# Nanobody edits against a Cohaesibacter UspA protein

The target was a nucleotide-binding universal stress protein of the UspA family, from Cohaesibacter.

Target sequence: MVNKILVAIDIEHRDSAVRALKQAKLLAEACDAEIHVCFVLAYGFYDYVKPFLVEEVLKDTIANVKVELVGVIRQAGLSDEFVSRHVLKGGVHQQILLLAEKLKPAYIVLNGHSPDATSGVTGPVTAHIARLAPCNLLIVK

Starting nanobody, numbered sequentially along the chain: EVQLVESGGGLVQTGDSLRLSCAASGSTYSISGMAWFRQAPGKQRELVARVFTDGNIKYADFAKVRFTISRDTAKQTVYLQMSSLRPEDTAVYYCAVLIRQTRYWGQGTQVTVSS

Computed backbone of the complex, before any changes:
Amino acid sequence: MVNKILVAIDIEHRDSAVRALKQAKLLAEACDAEIHVCFVLAYGFYDYVKPFLVEEVLKDTIANVKVELVGVIRQAGLSDEFVSRHVLKGGVHQQILLLAEKLKPAYIVLNGHSPDATSGVTGPVTAHIARLAPCNLLIVK
Amino acid sequence: EVQLVESGGGLVQTGDSLRLSCAASGSTYSISGMAWFRQAPGKQRELVARVFTDGNIKYADFAKVRFTISRDTAKQTVYLQMSSLRPEDTAVYYCAVLIRQTRYWGQGTQVTVSS
């Protein structure tokens, strides 16, 4: 049985996402684990753009996210063909926790930002995951 | 030291089948993923299929219908069953494994499909 590491990243903050993946790589080496990466298209994003979206624009957005994920994974020094990628939709902490229930990872790694950043992992998201996570949590700053 | 030994390549005709195998040895750590890649002359190496320890399989689009990847964990061996081969499938086929986040390559086995 091989351990799993679940890394939740924010592709809008590429430098911190790469740092989180580099730390997840070290952890996966130590734990003899495979890496799963996820990105959540948050409800706020859907609510803001939803009235004007056609189905094709949403599909294009998801496709672009998948391309950006490959780029971030490669920049972190990982072999992207061996990294499972998950693009999720909905509430950020809710979707991360649901995926963690399915995958049963040894660790959840969160993409953190500088403490002064306004768009990184927020206190409420981090607090929700810390309270409810079924496993160890690593927050990478 | 990790060693990968590929076999099963050769010259076949259009419509034939081939089964490639790759045996991994020499690792004290778990093999977390196994894959087949291919590289045609003058082209970049491309993924054919991969399999993870949880049984998750991904195929390249060109491989989805005609190729099957499988893994024998007891033998640390990965197979690629190729059916309905076409001249476009002519390439060197490479085994790859992931061990502690390091990717290891085999030396490759030539598959040539004649018309």

All structures and outcomes came from comparing computed predictions, and none was measured.

1. With D54S in CDR2, the nanobody was predicted to engage the target better than the starting design. D54 had formed a salt bridge with target K4 but sat near the negative target E34. Serine gave up the bridge, hydrogen-bonded to E34 and rested against target V2. Replacing repulsion with a hydrogen bond probably outweighed the loss. This mutant became the current lead.

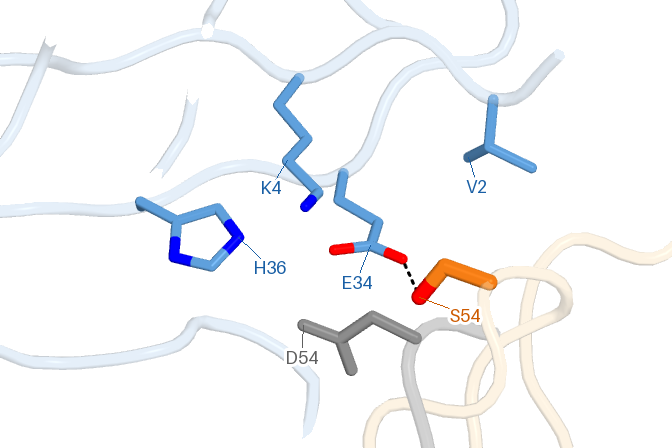
D54S, with the old side chain gray, the new one orange, and target V2, K4, E34 and H36 blue. Only one of the repeated predictions is pictured each time, with dashes for its possible hydrogen bonds; the discussion ignores those that don't recur across predictions.

2. For G33L in CDR1, the prediction was, in short, far worse. Glycine had only grazed target F82. Leucine pressed against that ring, while binder A35, R50 and F52 lost their packing with it, suggesting that the added bulk crowded an existing pocket. The edit was dropped.

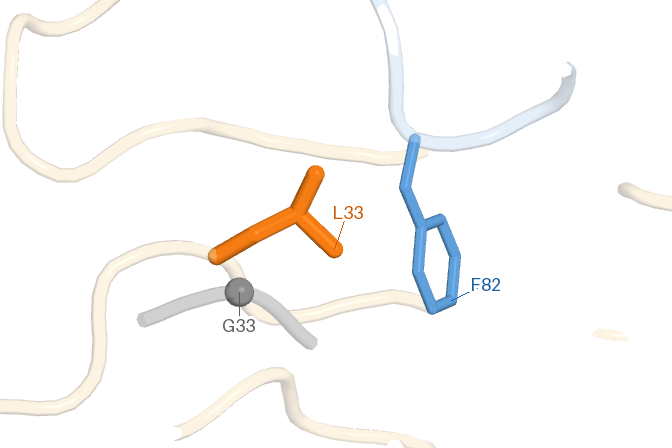
G33L beside target F82.

3. The F52V and R103S mutant showed far weaker predicted binding than the current lead. F52 had lain against target E34 and F82, and R103, in CDR3, against target S79 and F82. Shortening both may have uncovered F82, but no reliable complex was modelled, and neither edit was kept.

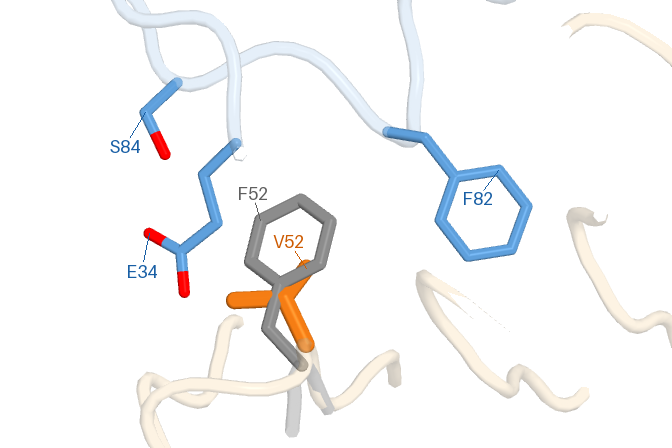
F52V laid onto the earlier design's pose, with target E34, F82 and S84.

4. Taken together, A35G, R50G, S54T and V97I appeared to strongly disfavor modelled binding and were discarded. A35 and R50 had packed against target F82, which V97 only brushed. R50 had also hydrogen-bonded to target S84 and the E81 backbone, and S54 to target E34. The glycines removed side chains around F82, a plausible cost, though the mutant's placement was too uncertain to tell.

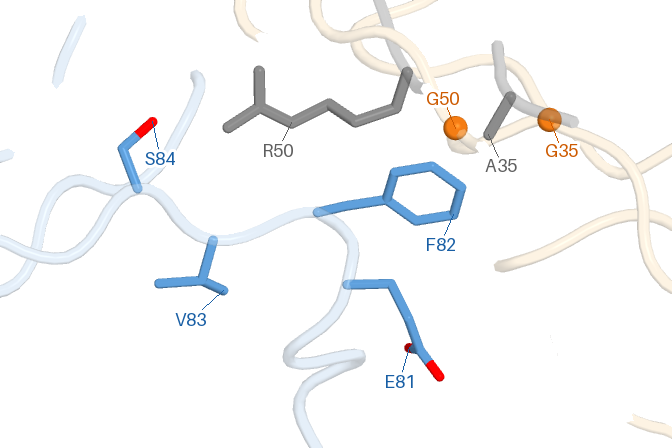
R50G and A35G near target E81, F82, V83 and S84.

5. Introducing S30G and S32T into CDR1 increased predicted affinity. Both serines had made only glancing contact with target D32. G30 did likewise, but T32 packed against it, perhaps helped by its extra methyl group, and binder R100 gained packing with target E29. Neither edit was tested alone, and both joined the current lead.

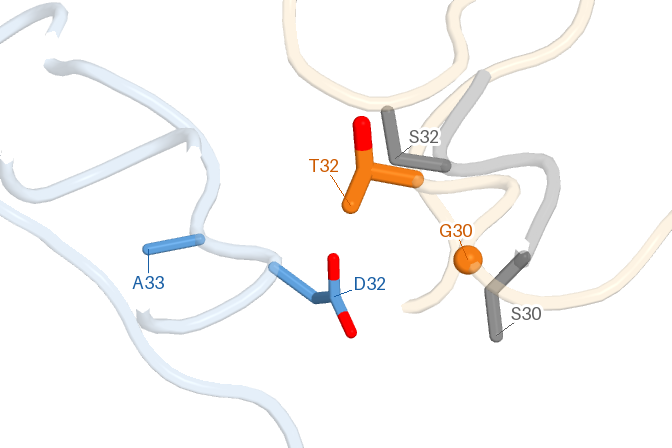
S32T and S30G beside target D32 and A33.

6. For G30K with R50N, the computed call was weakened binding, so the current lead stood. K30 reached target D32. N50 kept the hydrogen bond to the target E81 backbone but lost arginine's packing against target F82. The shorter side chain may have covered that ring too poorly, although the effect of G30K could not be separated.

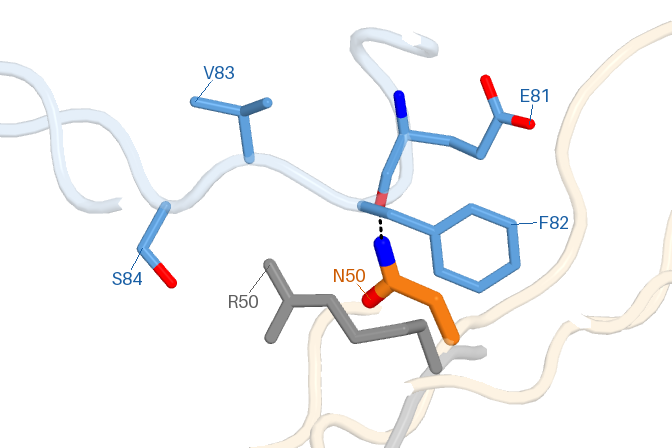
R50N with target E81, F82, V83 and S84.

7. With M34I and R50K in place, predicted engagement was far worse than with the current lead. Binder position 34 remained at the fringe of target F82. K50 preserved the bond to the target E81 backbone, but lay against E81 instead of F82 and approached the positive target R85. Keeping the charge was apparently not enough, though M34I may also have contributed. Both edits were dropped.

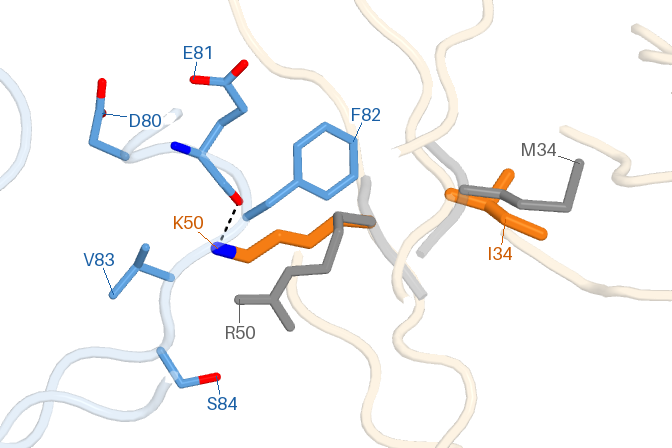
R50K and M34I beside target D80 through S84.

8. The computed verdict on M34I, T53Q, S54E and Q101Y was far worse, and none was kept. Q101, in CDR3, had nestled among target K25, A28, E29, I35 and L78 while hydrogen-bonding to the target A33 backbone. Tyrosine may have been too large there, and S54E returned an acid to the position facing target E34. Without a dependable model of the complex, both ideas remained conjecture.

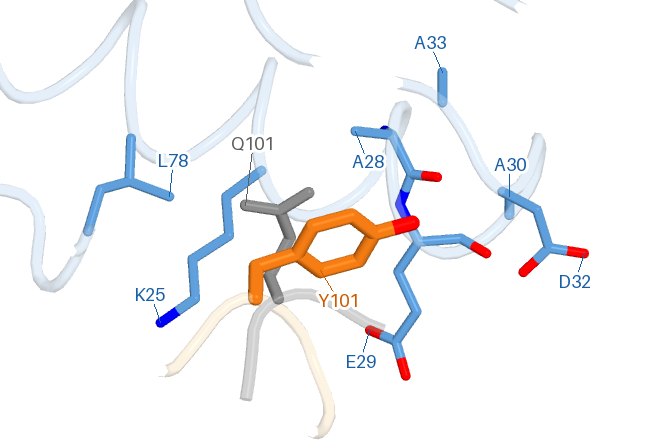
Q101Y among target K25, A28, E29, A33 and L78.

9. The G30L, R50S, Q101A and R103V mutant showed greatly reduced predicted binding and was set aside. It lacked the side chains that had bonded to the target backbone at E81 and A33, as well as the arginine that had formed a salt bridge with target E81. Those combined losses were a likely cause, but no trustworthy binding geometry emerged.

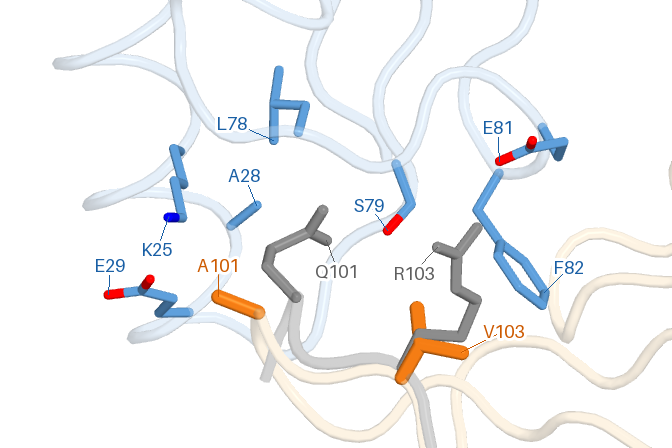
Q101A and R103V laid onto the earlier design's pose, with target K25, A28, E29, E81 and F82.

10. Taken on its own, T53N in CDR2 appeared about neutral for predicted binding. Asparagine leaned on target V2 as threonine had, suggesting that either small polar side chain could supply this contact. The current lead kept T53.

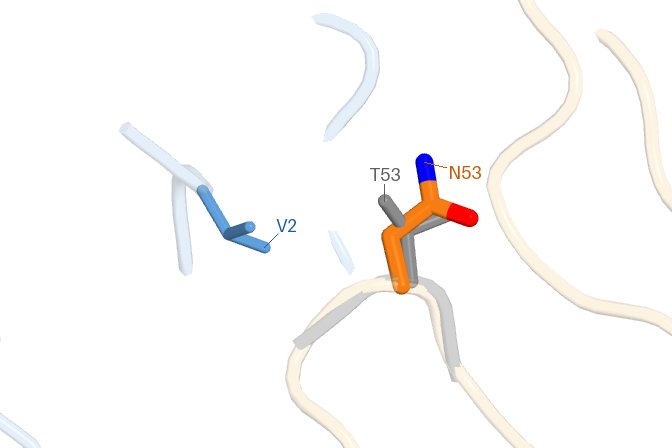
T53N beside target V2.

11. Introducing S54Y, L98Y, Q101S and R103Y sharply decreased predicted affinity, leaving the current lead unchanged. L98 and R103 had both contacted target F82, and S54 had bonded to target E34. Tyrosines may not have fitted these sites, and serine was probably too short to fill the niche of Q101. The mutant could not be placed with confidence.

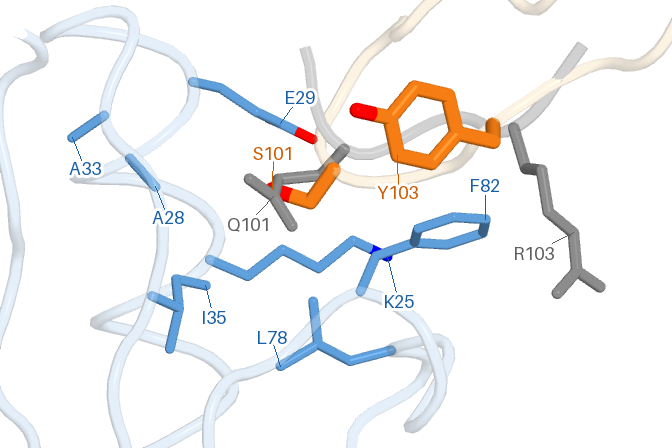
Q101S and R103Y with target K25, A28, E29, A33, L78 and F82.

12. For G33N, F52L, S54N and R103D, the computed call was much weaker binding. The nanobody shifted on the target. N33 met target F82, L52 moved from target E34 and F82 to V2, and N54 lacked serine's bond to E34. D103 hydrogen-bonded to target S79 but lost the salt bridge with target E81, whose backbone also lost its bond to binder R50. No single edit could be blamed, and all were discarded.

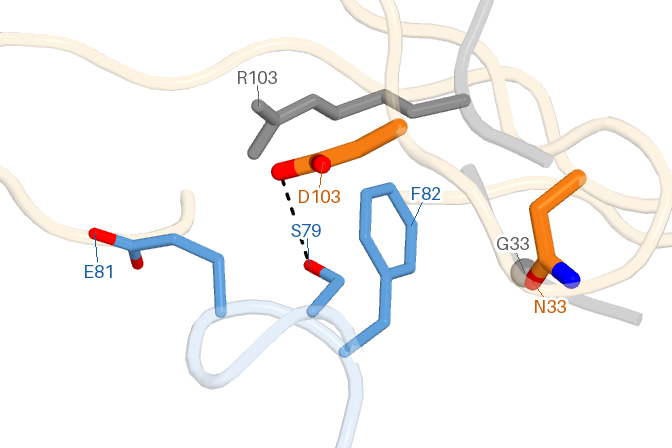
R103D and G33N near target S79, E81 and F82.

13. With R50Y alone, the target was predicted to be engaged far worse, and the edit was dropped. Arginine had both bonded to the target E81 backbone and packed against target F82. A rigid ring probably could not do both jobs, though no reliable arrangement was found to confirm this.

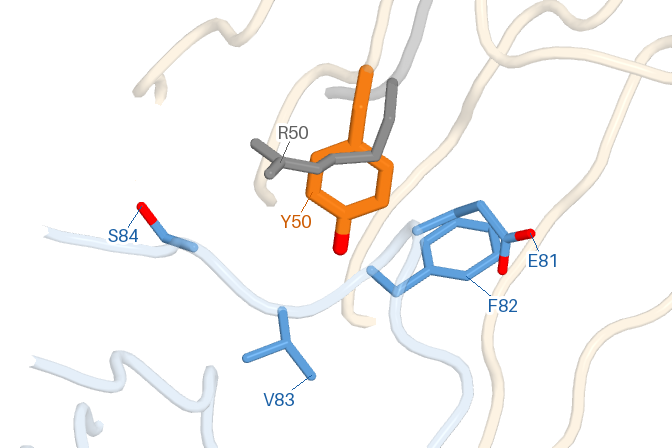
R50Y with target E81, F82, V83 and S84.

14. In a word, the prediction for G33S, F52N, T53R and S54E was worse. S33 touched target F82 more fully, N52 left F82 and hydrogen-bonded to target E34, and R53 stayed against target V2. E54 recovered the salt bridge with target K4 along with the repulsion from E34. That repulsion and the lost nonpolar contact at position 52 were plausible causes. The current lead stood.

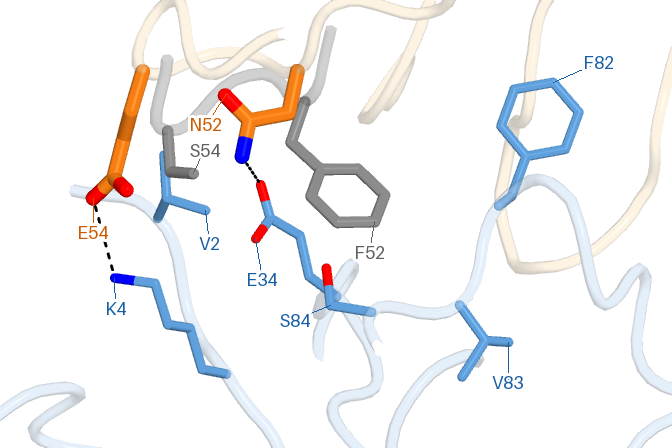
S54E and F52N with target V2, K4, E34 and F82.

15. The Y29S, F52L, T53N and R100K mutant showed improved predicted binding and became the current lead. K100 kept arginine's packing against target E29, adding a hydrogen bond to its backbone and a salt bridge with target D32. L52 retained contact with target E34 and F82, and N53 with target V2, while S29 lost tyrosine's faint contact with D32. The new lysine bonds offered one explanation, but R100K was not tested alone.

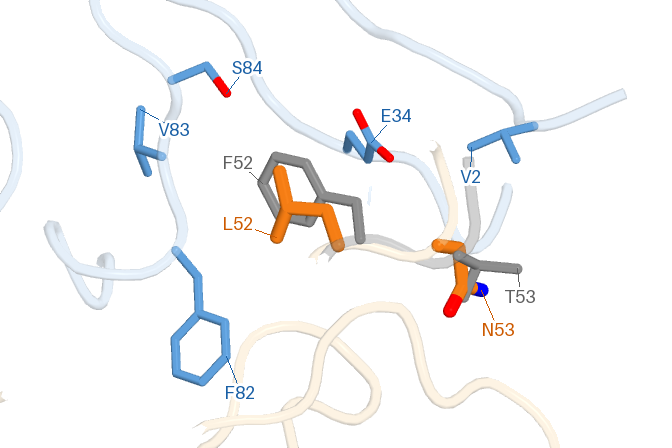
F52L and T53N with target V2, E34 and F82.

16. Taken together, T32L, L52F, N56D and Q101M appeared to disfavor modelled binding and were not kept. L32 exchanged target D32 for target A33 and E34, while F52 had the same partners as leucine. D56 hydrogen-bonded to target S84 but brought negative charge near E34. M101 filled the glutamine's niche without bonding to the A33 backbone. Either the repulsion or the missing bond could have accounted for the decline.

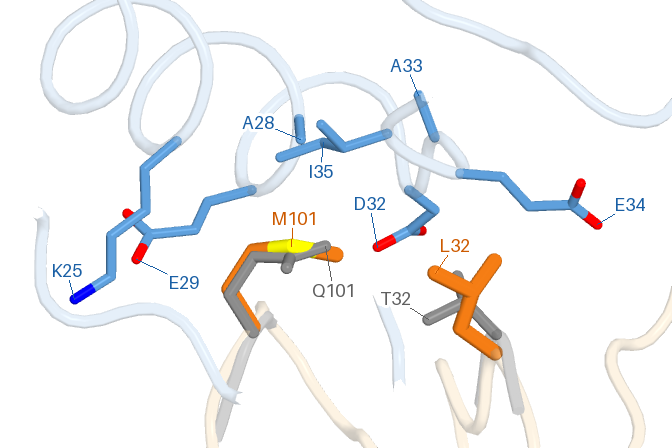
Q101M and T32L with target K25, A28, E29, D32, A33 and E34.

The best design overall was mutant 15, predicted to bind far better than the start. It carried Y29S, S30G, S32T, F52L, T53N, D54S and R100K.

Final sequence: EVQLVESGGGLVQTGDSLRLSCAASGSTSGITGMAWFRQAPGKQRELVARVLNSGNIKYADFAKVRFTISRDTAKQTVYLQMSSLRPEDTAVYYCAVLIKQTRYWGQGTQVTVSS

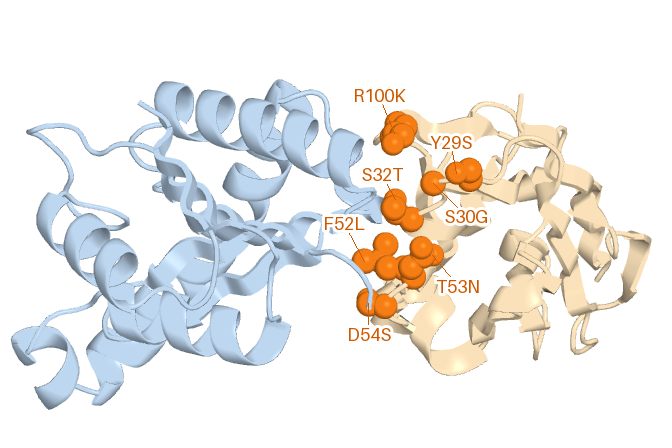
The final complex, with the target pale blue, the binder pale orange and side chains that differ from the start as orange spheres.

The predictions favored a binder that surrounded target F82 with A35, R50, L98, R103 and leucine or phenylalanine at 52, with glycine at 33 apparently leaving room for the ring. The target's acids were met by positive or polar groups: binder R103 paired with E81, K100 with D32, and S54 with E34. Long hydrogen-bond donors at binder positions 50, 100 and 101 reached the target backbone, while position 53 accepted threonine or asparagine against target V2.

The clearest things to avoid in the binder were a bulky residue at 33, tyrosine at 50 and an acid near target E34, even one that paired with target K4. Every mutant that replaced R50, Q101 or R103 also fared worse, although the latter two were only changed alongside other positions.